Reshaping a helical minibinder against an AtpZ/AtpI family protein

The starting design is a 92-residue minibinder that lays two helices against a largely helical, hydrophobic surface of its target, an AtpZ/AtpI family protein from unclassified Bacillota.

Starting design: PSPEEEAKEIEEAIIVLEMDIGFLKHVGSKVINWIEDFVEDYKNAVDDDEDAEEKIEEAEKFKNIIIKIIKSIIEFVIKNIKEYIEKLKALQ

Target: MNHLWLAVEFGTTVVMGFVIGMYVDSRTSSRPWGAIIGFLLGVLSGALSVKQSVNRMTRRNGGSRGRGR

Co-folded model of the target and the binder:
């Protein structure tokens, strides 16, 4: 399991979304909306990856554990 | 995979995740400011219109809705990252 890679991937995904959005803004004169949308898409994409990793950790270790205690 | 290397990787991952939270808060604040500036420019542009009062009210409502959505998304994502950090700390 490569936790550091996931953490870096999240940051990279958000930055890439933001940069791509700014590029679209400069080409279409739609500032600042491209950057805003790119940021949000990057954030949501990264969050799904984090949520999947948390779910996998919970299933592997906590799937057999009962409720309570 | 040595236990020492695994522990060091987890520690570094936590540091990067905490930096990601700070980055989200910083850029989120900038995004909100950009939306506020955009709406303010619109309100100034329509101030002389016959329907100015109605247009200004609708623009303020639009601004409030968008900002609320963005804040909710950022808060949700930060919560998920903090949950992941807690899971990683539990492995140590």
């Amino acid at each position: 399991m490569n936790h550091l890679w996931l953490a870096v991937e999240f940051g990279t995904t958000v930055v890439m979304g933001f940069v791509i959005g700014m590029y679209v803004d400069s080409r279409t004169s739609s500032r600042p909306w491209g950057a805003i949308i790119g940021f949000l898409l990057g954030v949501l994409s990264g969050a799904l990856s984090v949520k999947q990793s948390v779910n996998r950790m919970t299933r592997r270790n906590g799937g057999s554990r009962g409720r309570g205690r | 995979p040595s236990p020492e290397e695994e522990a060091k990787e987890i520690e570094e991952a936590i540091i990067v995740l905490e930096m990601d939270i700070g980055f989200l808060k910083h850029v989120g604040s900038k995004v909100i400011n950009w939306i506020e500036d955009f709406v303010e420019d619109y309100k100034n542009a329509v101030d002389d219109d016959e329907d100015a009062e109605e247009k200004i009210e609708e623009a303020e409502k639009f601004k409030n809705i968008i900002i609320k959505i963005i804040k909710s998304i950022i808060e949700f994502v930060i919560k998920n990252i903090k949950e992941y950090i807690e899971k990683l700390k539990a492995l140590q």

Binder helix 1 runs from target H3 and L4, past A7, F10 and V14, to F18, P32 and I36. Helix 2 comes back along target W33, F39, L40 and V43 toward V54 and M57, with binder Y84 hydrogen bonding to target H3. All structures and binding outcomes here are computed, not measured. Each variant is made from the running best, and mutations always refer to the binder.

1. Relative to the starting design, I35L is predicted to bind much better. Isoleucine at this helix 1 position contacts target I36, while leucine reaches target W33 as well. Nearby, binder W34 picks up target M22, and binder V31 trades target I36 for F18. Moving the side-chain branch away from the backbone may let this hydrophobic patch fit together more closely. I35L is carried forward.

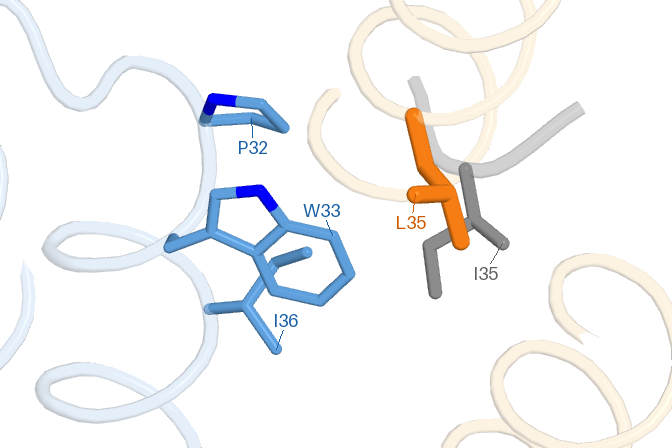
I35L beside target P32, W33 and I36, with the old side chain in gray, the new one in orange and target residues in blue. These views use one predicted model apiece and draw its polar contacts as dashes; only those that persist from model to model count as bonds in the text.

2. As for A13Y, the binder ends up binding worse in the prediction. The helix 1 alanine sits against target H3 and L4. Tyrosine instead meets target L6, S53 and M57 in a shifted pose, and binder E9 loses its hydrogen bond to the backbone of target H3. The ring probably needs more room than the original arrangement offers, and alanine stays.

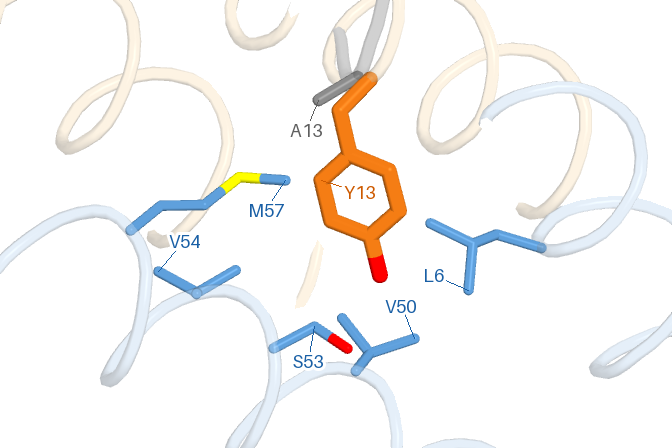
A13Y with target L6, V50, S53, V54 and M57, the old binder laid onto the new pose.

3. Once E9Q is introduced, the binder is expected to be neither tighter nor weaker. Glutamate, early in helix 1, touches target N2 and hydrogen bonds to the backbone of H3, whereas glutamine only grazes target M1 and L4. That bond seems to contribute little, perhaps because water competes for it at the edge of the interface. The mutation is not kept.

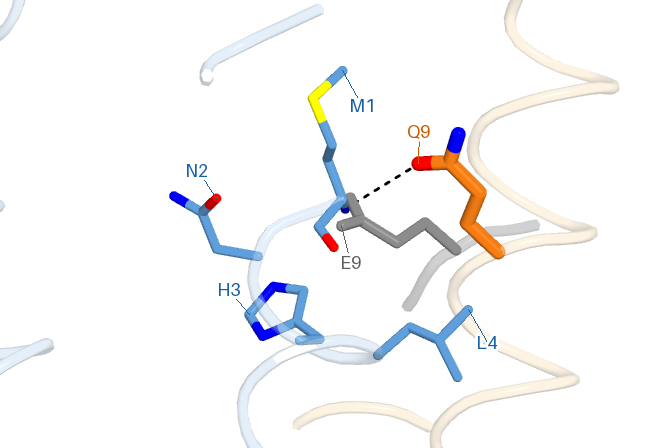
E9Q near target M1, N2, H3 and L4.

4. Relative to the running best, F38M is predicted to bind much worse. Both side chains, late in helix 1, contact target P32 and W33, although binder L35 loses target I36 in the variant. A flat aromatic ring is a good partner for proline and tryptophan, and flexible methionine likely makes a poorer fit against the same residues. F38 stays.

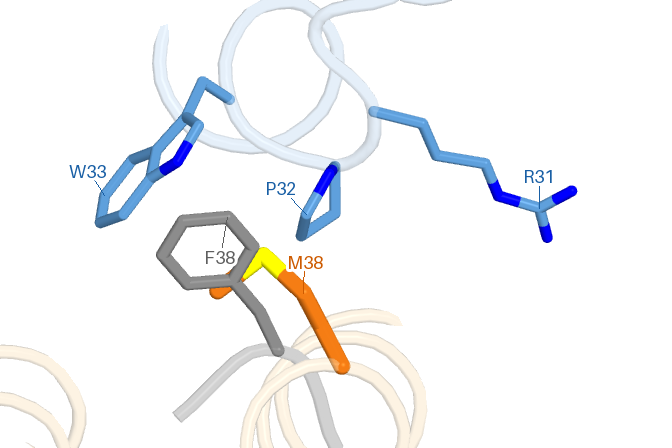
F38M with target R31, P32 and W33.

5. As for L17F, the binder ends up with better predicted binding. Leucine in this part of helix 1 contacts target A7, and phenylalanine keeps that contact while extending to target L6. The small target alanine plausibly leaves room for a ring that covers more nonpolar surface. The running best is now L17F+I35L.

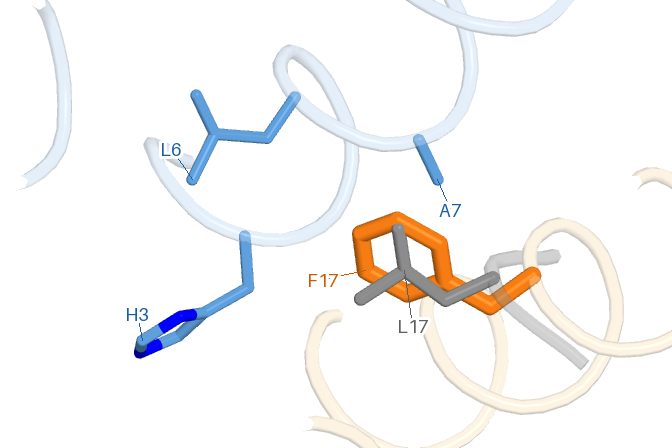
L17F beside target H3, L6 and A7.

6. Once L88N is introduced, the design becomes a much weaker binder in the model. Leucine near the end of helix 2 rests against target H3, which asparagine hardly reaches. The shorter, polar side chain probably gives up useful cover of the histidine ring, and asparagine is also less favorable in a helix. L88 is retained.

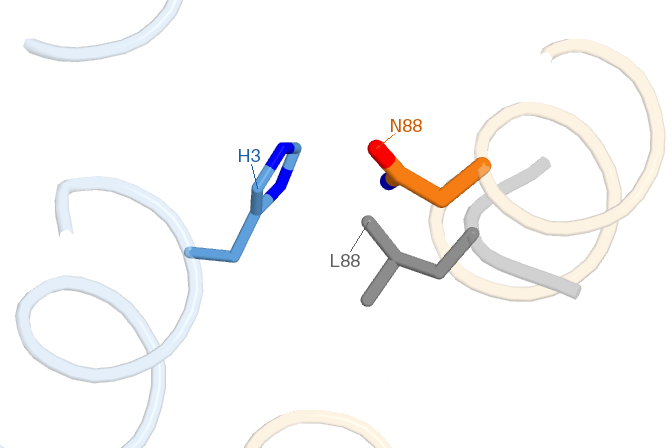
L88N with target H3.

7. Relative to the running best, F23I is expected to bind about the same. Phenylalanine in the middle of helix 1 lies against target V14 and V15, while isoleucine keeps only V15. A smaller hydrophobic side chain appears adequate beside these valines, but the running best does not change.

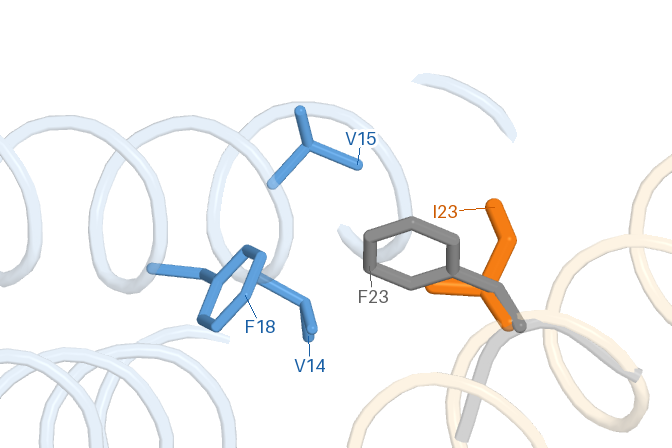
F23I near target V14, V15 and F18.

8. As for V77P, the modelled binder ends up binding about as well as before. Valine on helix 2 contacts target F10 and V43. Proline keeps both and adds A47, while binder I70 and I73 make further contacts along the same target helix. Proline usually strains a helix, which might offset the extra packing. Valine stays.

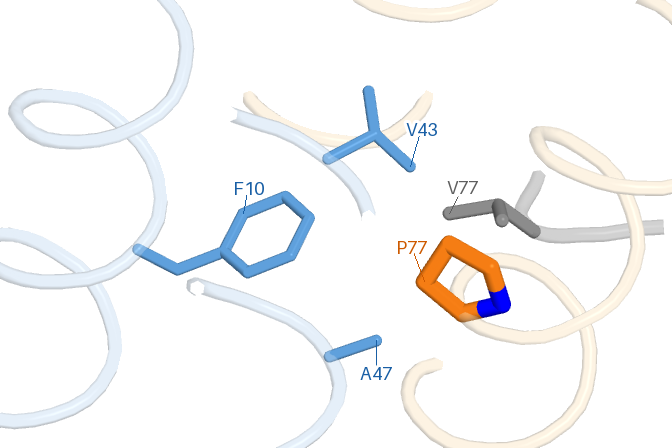
V77P with target F10, V43 and A47.

9. Once L24V+V31F is introduced, predicted binding is neither tighter nor weaker. Both sites are on helix 1. Position 24 keeps target F10 and F39 but exchanges V14 for V43, and the new ring at 31 adds target I36 and F39 to F18 and A35. Meanwhile, binder W34 leaves target F18 and M22 for W33 and I36. Gains and losses may cancel, though the separate effects of the mutations are unknown. Neither is carried forward.

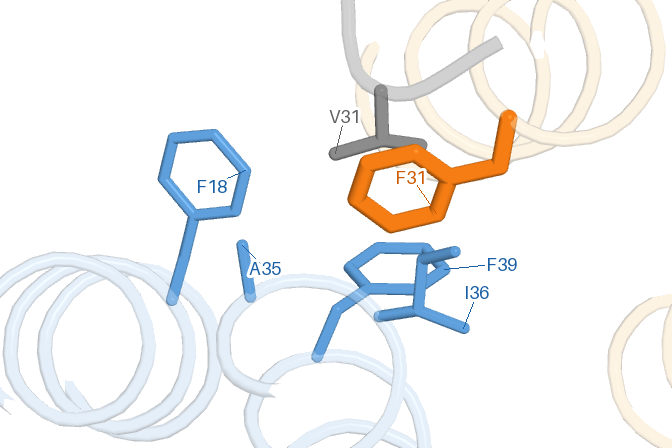
V31F among target F18, A35, I36 and F39.

10. Relative to the running best, F17Q is predicted to bind much worse. Phenylalanine covers target L6 and A7, but the glutamine variant cannot be placed reliably on the target, so there are no new contacts to interpret. A polar amide is presumably a poor match for a patch that accepts leucine and favors phenylalanine. F17 stays.

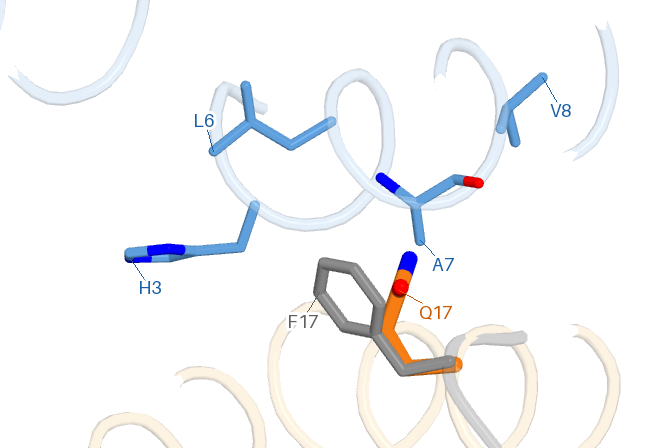
F17Q with target H3, L6, A7 and V8, the variant laid onto the earlier design's pose.

11. As for F38V, computed binding ends up much worse. Valine holds on to target P32 but loses the contact that phenylalanine makes with W33, and a few gains elsewhere do not compensate. Taken with F38M, this suggests that the site needs the reach and flat face of a ring, beyond simple hydrophobicity. The mutation is dropped.

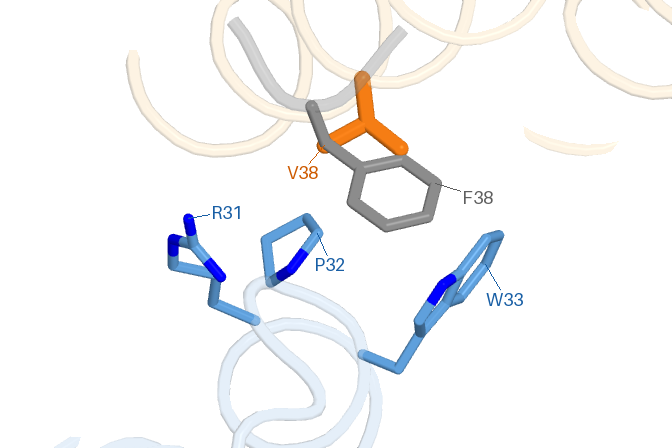
F38V beside target R31, P32 and W33.

12. Once W34F is introduced, the binder is expected to become much weaker. The helix 1 tryptophan spans target F18, M22, P32 and A35. Phenylalanine keeps F18 and A35 and meets target R31, but loses M22 and P32, while binder F23 comes away from target V14 and V15. The larger indole seems better able to bridge the target helix and the adjoining loop. W34 is retained.

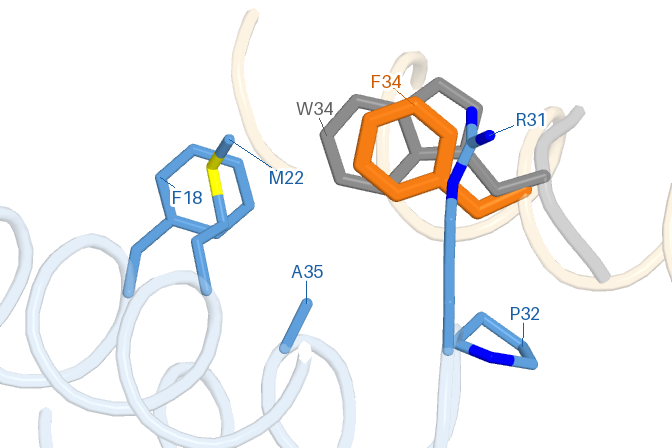
W34F with target F18, M22, R31, P32 and A35.

13. Relative to the running best, A13V+F17I is predicted to bind much worse. The pose shifts: position 13 keeps target H3 but trades L4 for M57, and position 17 leaves target L6 and A7 for V50. Binder L24 also loses target F39. Two beta-branched side chains a turn apart may disturb how helix 1 sits, but neither can be blamed individually. Both are discarded.

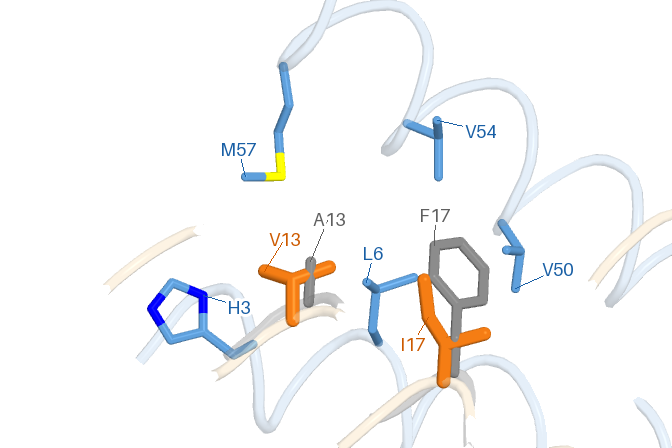
A13V+F17I with target H3, L6, V50, V54 and M57, the old binder laid onto the new pose.

14. As for L35I, the binder ends up binding much worse in the model. This reversal agrees with the first variant, although here both isomers contact target W33 and I36, so their direct partners do not explain the difference. In both comparisons, binder W34 reaches target M22 only with leucine at 35, which hints at an effect on neighboring packing. L35 stays.

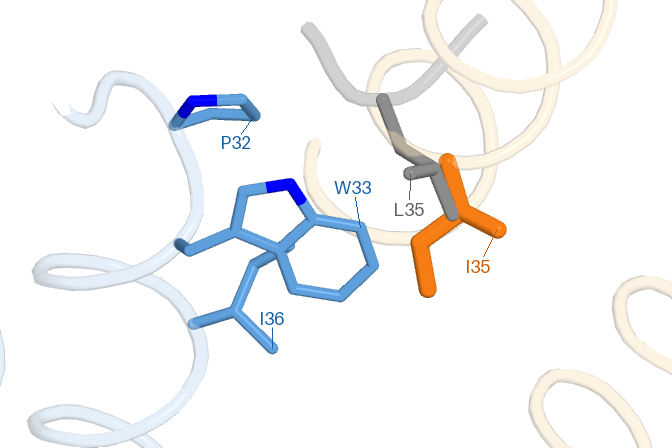
L35I beside target P32, W33 and I36.

15. Once I70W is introduced, predicted binding becomes much weaker. Isoleucine on helix 2 contacts target I36, and tryptophan adds F39. However, binder L24 and V77 both lose target F10. The bulky ring may gain its local contact at the expense of the fit in the center of the interface. I70 is kept.

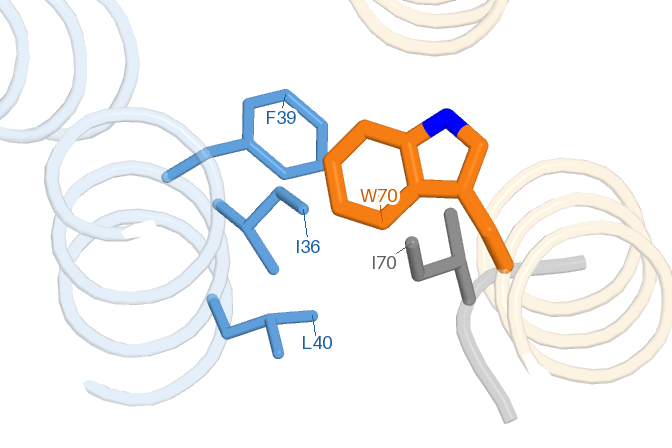
I70W with target I36, F39 and L40.

16. Relative to the running best, F23M+I81L is predicted to bind better. On helix 1, methionine keeps target V14 and gives up V15. On helix 2, leucine contacts target F10 just as isoleucine does, while binder V77 gains target A47 and binder Y84 gains target V54. Helix 2 may be settling more closely against the target, but neither mutation is tested alone, so the credit belongs to the pair. Both are carried forward.

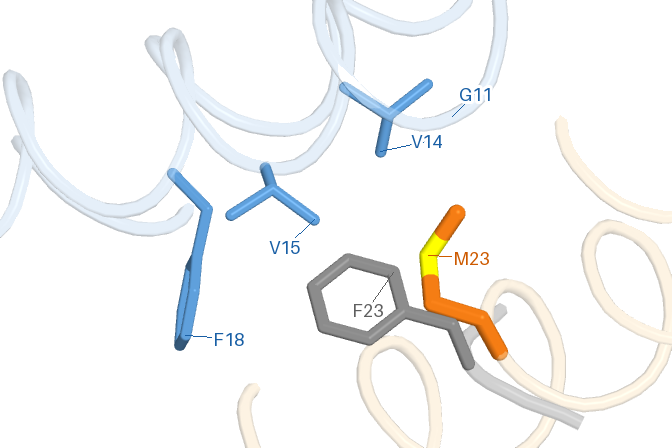
F23M near target G11, V14, V15 and F18.

17. As for I74F, the binder ends up with much worse computed binding. Either side chain at this helix 2 position contacts target F39, and the only other change is that binder V31 gains target I36. Crowding by the ring is possible, but the contacts do not explain the drop. I74 stays.

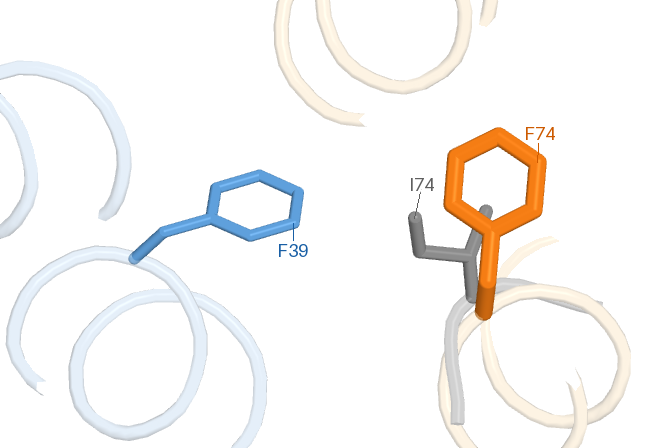
I74F with target F39.

18. Once L35K is introduced, the design is expected to become a much weaker binder. Leucine nestles against target W33 and I36, whereas lysine finds no consistent partner. Binder L24, V31 and W34 also lose target V14, F18 and R31, respectively. Burying a charge in this nonpolar patch would be costly, which likely loosens the surrounding interface. L35 is retained.

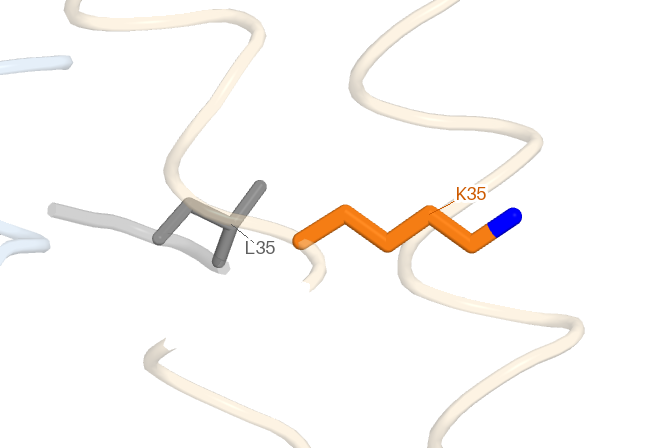
L35K with the old binder laid onto the new pose and no target residue close enough to be drawn.

The best design overall is L17F+F23M+I35L+I81L. It is predicted to bind much better than the starting design, and its interface is modelled with confidence.

Final design: PSPEEEAKEIEEAIIVFEMDIGMLKHVGSKVINWLEDFVEDYKNAVDDDEDAEEKIEEAEKFKNIIIKIIKSIIEFVIKNLKEYIEKLKALQ

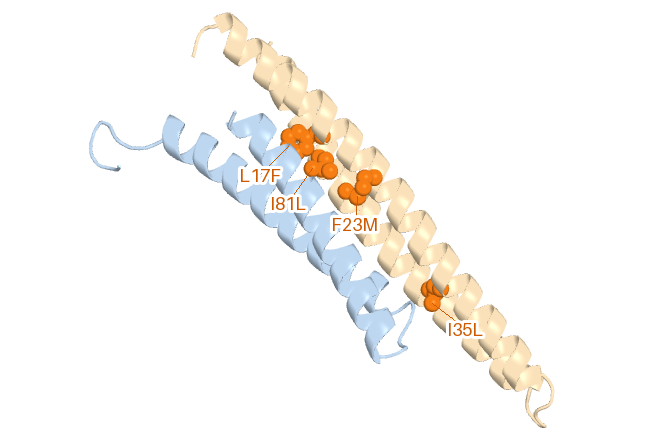
The final complex, with the target in pale blue, the binder in pale orange and the side chains that differ from the start as orange spheres.

For this target, the predictions favor a closely fitted hydrophobic face across both binder helices. The clearest preferences lie around target P32, W33 and I36, where the binder does best with tryptophan at 34, leucine at 35 and phenylalanine at 38. At the other end, they favor a small alanine at binder 13, phenylalanine at 17 over target L6 and A7, and leucine at 88 against target H3. In between, isoleucine suits binder 70 and 74, and binder L24, V77 and L81 gather around target F10. Binder M23 and L81 are favored as a pair, while positions 9, 23 and 77 each tolerate the single substitution tried.

The predictions argue against polar or charged side chains at binder 17, 35 and 88, smaller ones at 34 and 38, isoleucine at 35, and large aromatics at 13, 70 and 74. An added hydrophobic contact is not enough on its own, so judge each side chain also by what happens to the packing around it.